# Minibinder mutations against a DUF3850 domain-containing protein

The target is a DUF3850 domain-containing protein from Bacteria candidate phyla, and the sequence used may cover just one domain.

Target sequence: MGHLILLRTMRCYYFEALFDGTKTFDLRLANFDCKVGDIIVFKEWDPIKHDYTGRMLEKQITYVLRSKIDEMFWTKEEIEKYGIQILSLK

Starting binder, 64 residues: QSLFEQALEKMRSAKENSKSPKEAMQLLISLYQKTMKIVKDSPEKQKKVIKLFSEHAEEIAKNQ

Predicted starting complex, target first:
Amino acid sequence: MGHLILLRTMRCYYFEALFDGTKTFDLRLANFDCKVGDIIVFKEWDPIKHDYTGRMLEKQITYVLRSKIDEMFWTKEEIEKYGIQILSLK
Amino acid sequence: QSLFEQALEKMRSAKENSKSPKEAMQLLISLYQKTMKIVKDSPEKQKKVIKLFSEHAEEIAKNQ
Repeated sequence: MGHLILLRTMRCYYFEALFDGTKTFDLRLANFDCKVGDIIVFKEWDPIKHDYTGRMLEKQITYVLRSKIDEMFWTKEEIEKYGIQILSLK
Repeated sequence: QSLFEQALEKMRSAKENSKSPKEAMQLLISLYQKTMKIVKDSPEKQKKVIKLFSEHAEEIAKNQ
């Protein structure tokens, strides 16, 4: 059984895109351990209400790549400390 | 050809312009980040970039 990982996703089209299958990846700082087979639970976040909406999605990790390549999303210090990781999801 | 269309074309050809699946994914991530910056004010264009990334990333991951 893989690890259950809890992540927060904005309520906008990112969560909706995961839900309808348009978005099949997650790209974040590599500040948590994960592996192929792990289950991620994405919780939809409403930034206006500053609270979760109650919608959730479970996705299974099918691919992991870690890298130090980042163009504009994180600071140099964050990249050096963690790196980024791309997760494929199904 | 607009900056946006040039960015999309680069993403479409990332696999062909790379020596390995890992290199292709790294290039695709870099192009995705740059392209999302270009279209930061257009949700419609962002959706197109996200879909394109998903399609090509899945293809690259399959070939591992």

The target's site includes a largely hydrophobic strand surface, with Phe25, Leu27, Tyr63, Leu65, Ile84 and Ile86. Around it lie the helical Tyr13 and Tyr14 and two loop segments, Thr22 to Thr24 and Ile69 to Trp74. The binder meets this site with its second and third helices.

All structures and binding effects here are computed predictions, with no experimental measurements behind them. Mutations are always in the binder, and each variant is compared with its parent, the best design up to that point.

## P43V + S54A + E58D

The predicted consequence of P43V + S54A + E58D is a large loss in complex formation, with no reliable pose. In the parent's third helix, Pro43 only grazes target Tyr13, while Ser54 and Glu58 hydrogen-bond to target Thr24. Ser54 also bonds to the target backbone at Thr22 and Thr24. Alanine lacks the necessary hydroxyl, a plausible cause that this combination cannot isolate.

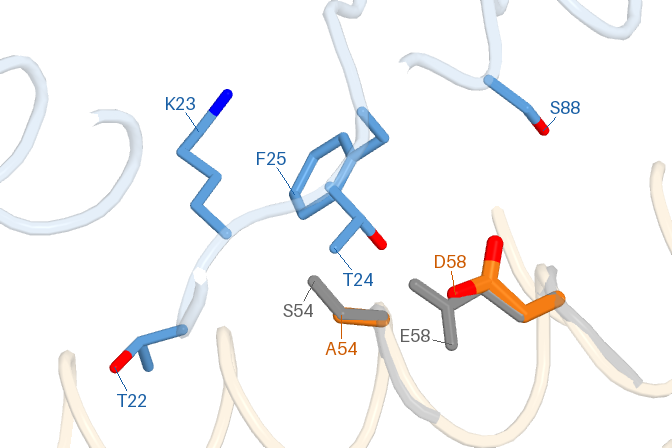
S54A and E58D overlaid on the parent's pose near target Thr22 to Phe25 and Ser88, with old side chains gray, new ones orange and target residues blue. Throughout, dashed lines are the polar contacts of just the one model drawn; some don't hold up in repeat predictions, and the text doesn't count them.

## M25V + S54Q + E58Q

With M25V + S54Q + E58Q in place, modelled binding is far weaker, and no dependable complex emerges. Valine may be too short to reach target Tyr63 and Leu65 as Met25 does from the second helix. Glutamine is much longer than Ser54 and lacks the charge of Glu58, so either change could also upset the bonding around target Thr24.

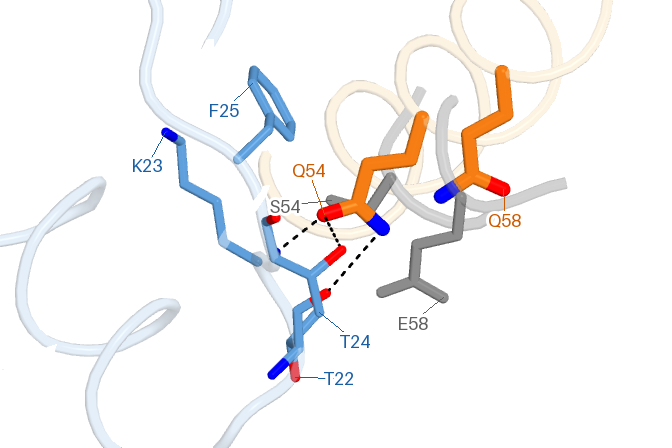
S54Q and E58Q beside target Thr22, Lys23, Thr24 and Phe25.

## Q64F

Predicted binding with Q64F worsens sharply. Gln64, the binder's C-terminal residue, rests against target Tyr63, and phenylalanine does the same. Binder Lys34 even gains a contact with target Met72, so the contacts do not explain the loss.

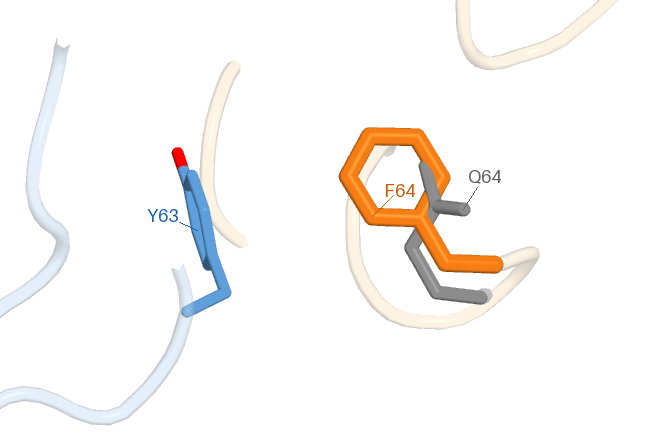
Q64F next to target Tyr63.

## S30I

The S30I variant is predicted to leave the binder better able to bind the target. Ser30, in the second helix, hydrogen-bonds to target Glu71. Isoleucine gives up that bond and lies against target Ile69, Asp70 and Glu71. Broader nonpolar packing on this loop seems to be worth more than a polar bond that water can replace. S30I is carried forward.

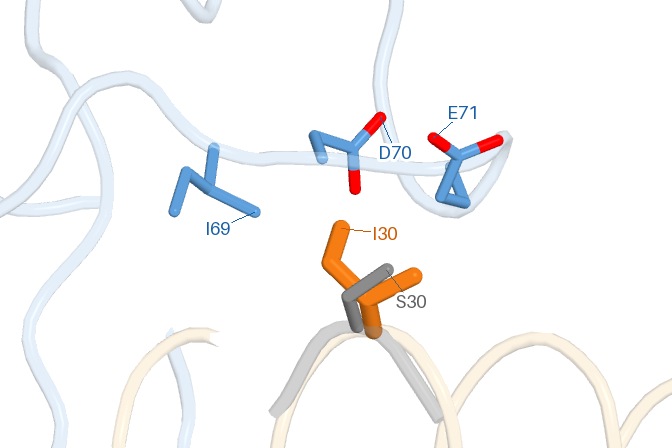
S30I against target Ile69, Asp70 and Glu71.

## Q64M

For Q64M, computed binding goes down steeply. Methionine keeps the contact with target Tyr63, so again the contacts offer no explanation. Both hydrophobic replacements fare badly, which suggests that the binder's terminus is better left polar.

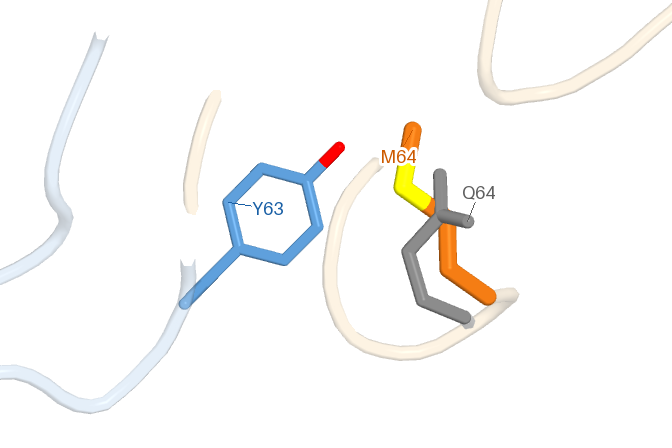
Q64M next to target Tyr63.

## A61D

A61D brings a large predicted loss in complex formation and leaves the pose unresolved. Ala61, near the end of the third helix, sits against target Tyr63. Aspartate adds both bulk and a charge that is costly to shield from water, probably a poor fit beside that ring.

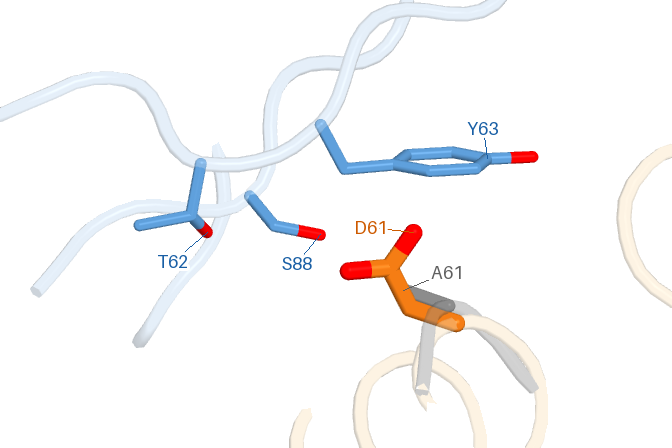
A61D overlaid on the parent's pose near target Thr62, Tyr63 and Ser88.

## I29L + Q33H + E58L

With I29L + Q33H + E58L, expected binding is much weaker than the parent's, and the binder cannot be placed reliably. In the second helix, Ile29 contacts target Leu27 and Ile86, while Gln33 hydrogen-bonds to target Asp70 and the backbone of Glu71. Leucine branches differently from isoleucine, and histidine may not reproduce the amide's geometry. Leu58 cannot hydrogen-bond to target Thr24. Any of these changes could contribute.

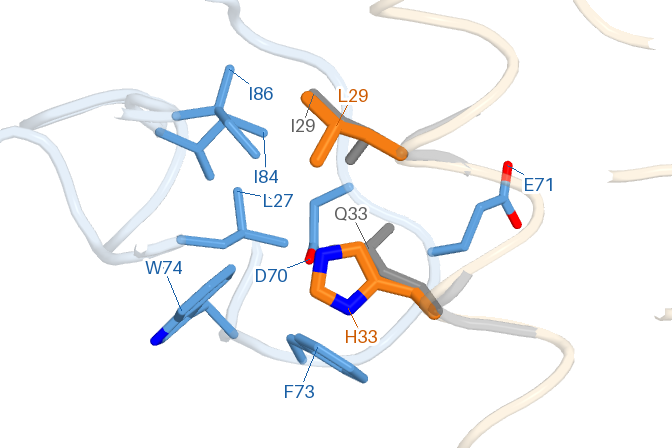
Q33H and I29L overlaid on the parent's pose near target Leu27, Asp70, Glu71, Phe73, Trp74, Ile84 and Ile86.

## Y32M

Modelled binding with Y32M worsens greatly, with no credible pose. Tyr32 projects from the second helix onto target Phe25, Leu27 and Phe73. Methionine is hydrophobic but thin and flexible, so this patch apparently needs the breadth and rigidity of a ring.

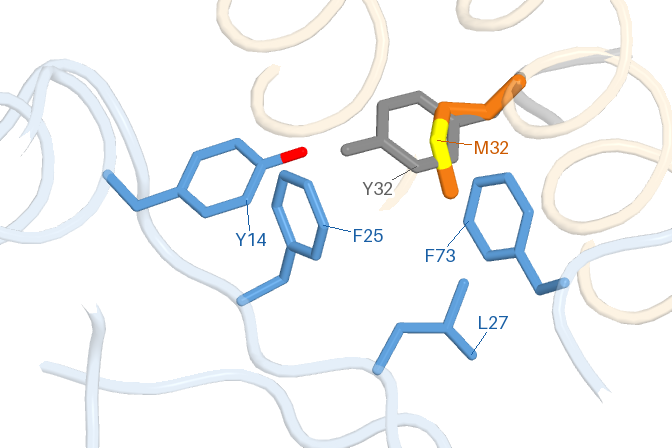
Y32M overlaid on the parent's pose near target Tyr14, Phe25, Leu27 and Phe73.

## P43L + F53I + A61V

The P43L + F53I + A61V variant is predicted to be far less able to bind, and its placement is uncertain. Pro43 has only a glancing contact with target Tyr13, but Phe53 covers target Phe25 and Ile86, and Ala61 meets target Tyr63. Isoleucine could leave a gap and valine could crowd the tyrosine, though these third-helix changes cannot be separated here.

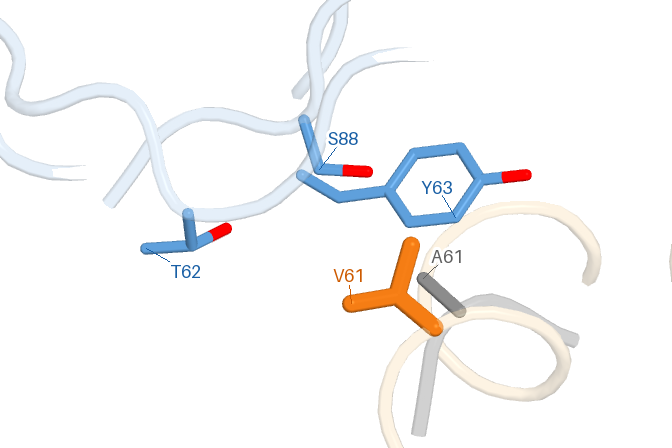
A61V overlaid on the parent's pose near target Thr62, Tyr63 and Ser88.

## N17K + Q26E + K40E

For N17K + Q26E + K40E, predicted binding goes up. Binder positions 17, in the first helix, and 40, in a loop, have no persistent target contact before or after. In the second helix, Gln26 touches target Ile69, whereas Glu26 also reaches target Ser67 and hydrogen-bonds to it.

Binder Ile29 gains target Ile69, and binder Lys34 moves from target Glu71 to Met72. Meanwhile, binder Ile30 loses target Asp70, and binder Gln33 loses its bond to the target's Glu71 backbone. The carboxylate–hydroxyl bond is an appealing explanation, but the other mutations may matter through charge or folding. All three are carried forward.

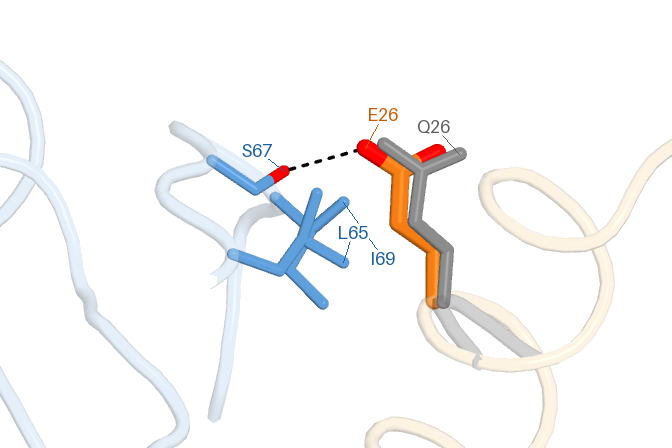
Q26E beside target Leu65, Ser67 and Ile69.

## V39A

V39A makes essentially no difference to predicted complex formation. Neither valine nor alanine at this second-helix position has a lasting target contact, which fits the neutral result. The parent keeps Val39.

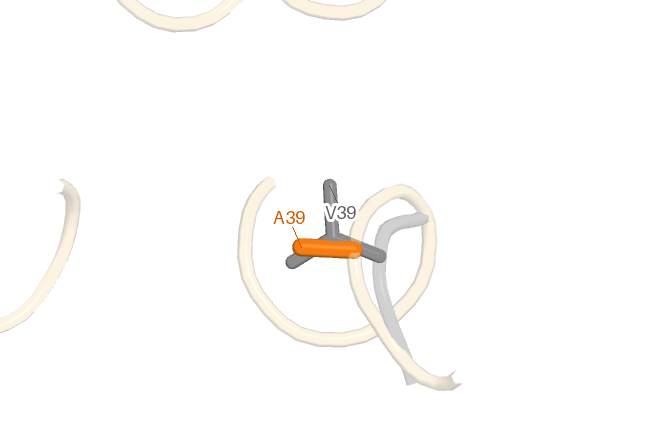
V39A, with no target residue near enough to draw.

## E58D

With E58D in place, computed binding is stronger than the parent's. Aspartate keeps the hydrogen bond to target Thr24 but drops the packing that glutamate makes there. Binder Ile30 regains target Asp70, and binder Gln33 again bonds to the target's Glu71 backbone. The shorter acid may let the helices seat better.

E58D is carried forward. Its gain here suggests that the loss with P43V + S54A + E58D comes from the other mutations, although the parents differ.

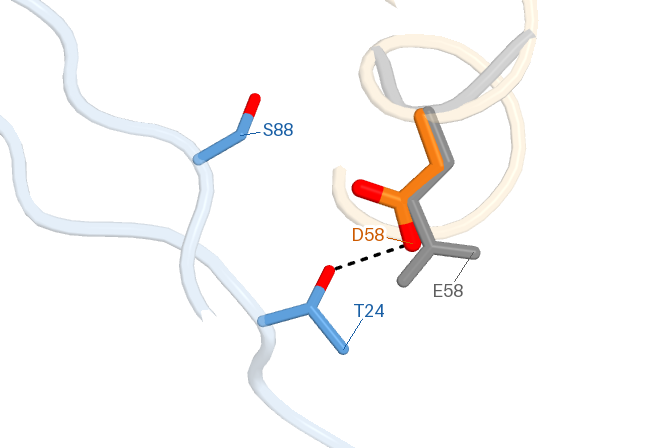
E58D near target Thr24 and Ser88.

## K34F

Expected binding with K34F worsens severely. Lys34, in the second helix, only brushes target Glu71, and phenylalanine only brushes target Met72. The larger changes are next door: binder Gln33 loses its bonds to target Asp70 and the Glu71 backbone, and binder Ile30 leaves Asp70. A ring in place of a flexible positive side chain may disturb the fit against this acidic loop.

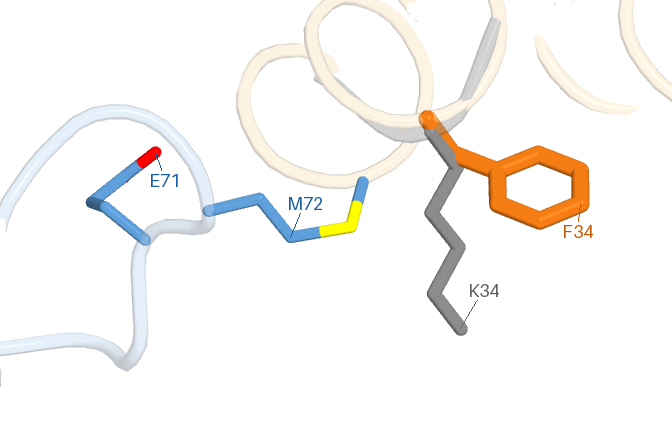
K34F near target Glu71 and Met72.

## M36L + I50K + K51A

The M36L + I50K + K51A variant is modelled as much less able to bind, with no convincing pose. Met36 lightly touches target Tyr13, Tyr14 and Phe73, and Lys51 is just within reach of target Thr22. Ile50, in the third helix, nestles among target Tyr13, Tyr14, Lys23 and Phe25. Putting a positive charge into that largely aromatic pocket is the likeliest cause, although I50K is not tested alone.

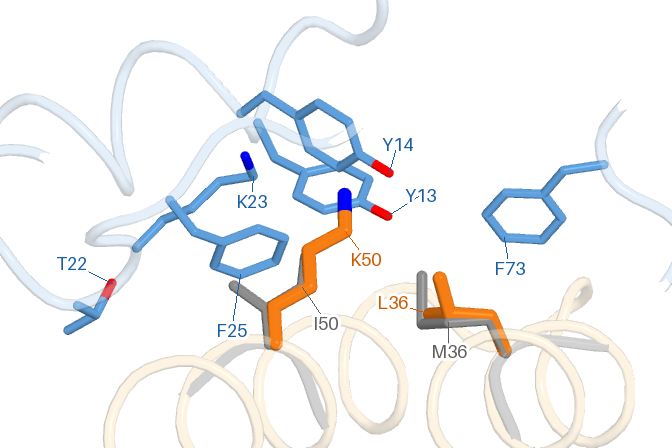
I50K and M36L overlaid on the parent's pose near target Tyr13, Tyr14, Thr22, Lys23, Phe25 and Phe73.

## E26I

For E26I, predicted binding goes down. Isoleucine still touches target Ile69 but loses both the packing and the hydrogen bond with target Ser67. Binder Met25 leaves target Ile86, and binder Ile30 and Gln33 lose their packing and hydrogen bond, respectively, with target Asp70.

New hydrogen bonds, from binder Gln33 to the target's Phe73 backbone and from the binder's Pro43 backbone to target Tyr13, do not compensate. Nor does a salt bridge between binder Lys47 and target Asp20. This supports a useful role for the Glu26 bond.

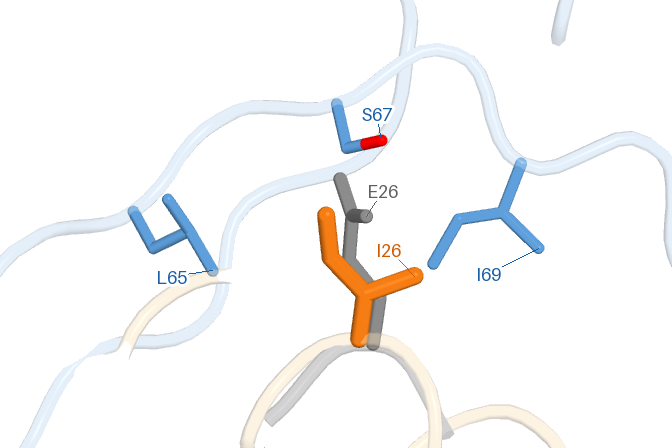
E26I beside target Leu65, Ser67 and Ile69.

## F53I

The computed consequence of F53I is a loss in complex formation. Phenylalanine spans target Phe25 and Ile86, while isoleucine reaches only Phe25. Binder Ile50 also loses target Phe25, Lys47 loses target Tyr13, and Ile30 loses target Asp70. The smaller side chain probably underfills the hydrophobic center and loosens the surrounding packing.

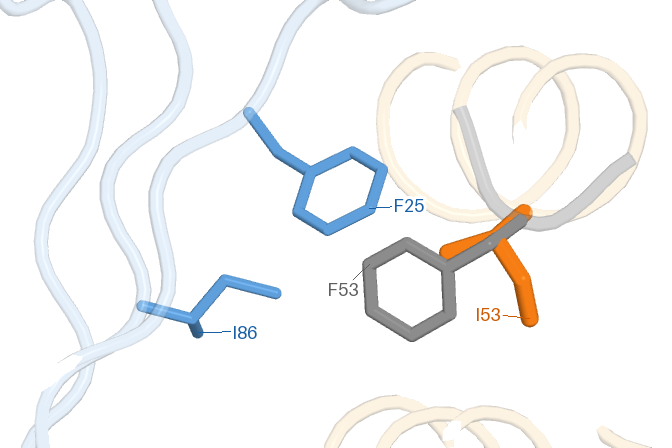
F53I against target Phe25 and Ile86.

## S54T

With S54T in place, predicted binding is far weaker than the parent's. Threonine keeps the bond to the target's Thr22 backbone and still touches target Thr24, but no longer bonds to that residue's side chain or backbone. Binder Gln33 trades its bonds with target Asp70 and Glu71 for one to the Met72 backbone, and binder Ile30 leaves Asp70. The added methyl group seems to keep the hydroxyl from sitting as it does in serine.

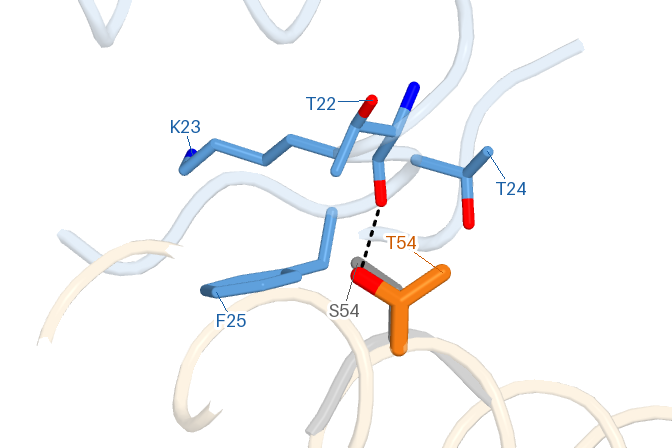
S54T beside target Thr22, Lys23, Thr24 and Phe25.

## S54D

Modelled binding with S54D worsens drastically, and no trustworthy pose remains. Serine's small hydroxyl can both donate and accept hydrogen bonds at target Thr22 and Thr24. Aspartate is larger, charged and normally only an acceptor. Every variant that replaces Ser54 fares much worse, consistent with a tight requirement for both size and bonding geometry.

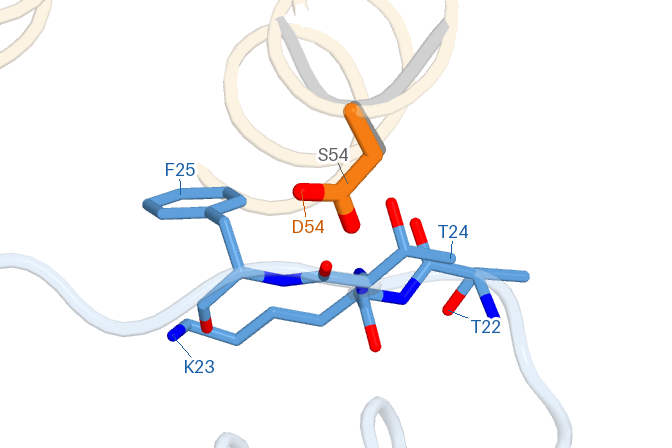
S54D overlaid on the parent's pose near target Thr22, Lys23, Thr24 and Phe25.

## The best design overall

The best design carries N17K + Q26E + S30I + K40E + E58D. It is predicted to bind far better than the starting binder, and its interface is modelled with confidence.

Final sequence: QSLFEQALEKMRSAKEKSKSPKEAMELLIILYQKTMKIVEDSPEKQKKVIKLFSEHADEIAKNQ

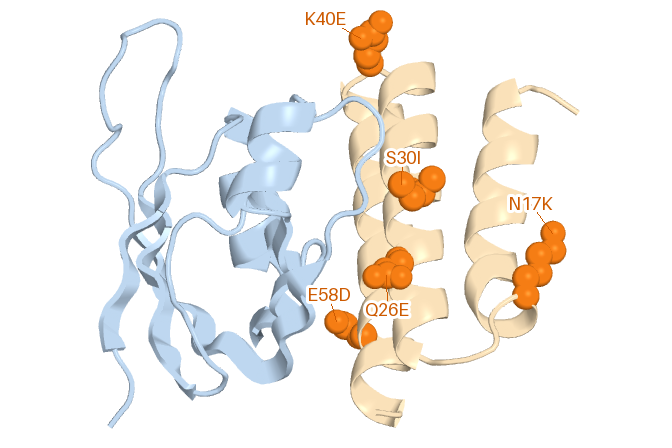
The final complex, with the target pale blue, the binder pale orange and side chains that differ from the start as orange spheres.

## What the target wants from a binder

The predictions favor aromatic side chains at the hydrophobic center: binder Tyr32 over target Phe25, Leu27 and Phe73, and binder Phe53 over target Phe25 and Ile86. Binder Met25, Ile29 and Ile50 complete this nonpolar face, though they are only changed in combinations. Isoleucine is preferred to serine at binder position 30, against the target's Ile69 to Glu71 loop.

Around that center, the predictions favor precisely sized polar groups. The binder does best with serine at 54 for target Thr22 and Thr24, aspartate at 58 for target Thr24, and glutamate at 26 for target Ser67. Binder Gln33 also looks worth keeping, since loss of its bond to target Asp70 accompanies several predicted declines. Near target Tyr63, the small Ala61 and polar Gln64 remain the binder's preferred residues.

The predictions argue against replacing Tyr32 or Phe53 with aliphatic residues, enlarging Ser54, or putting a charge at 61 or, less certainly, at 50. They also discourage adding hydrophobic residues indiscriminately: the change that helps at binder position 30 has counterparts at 26, 34 and 64 that all weaken modelled binding.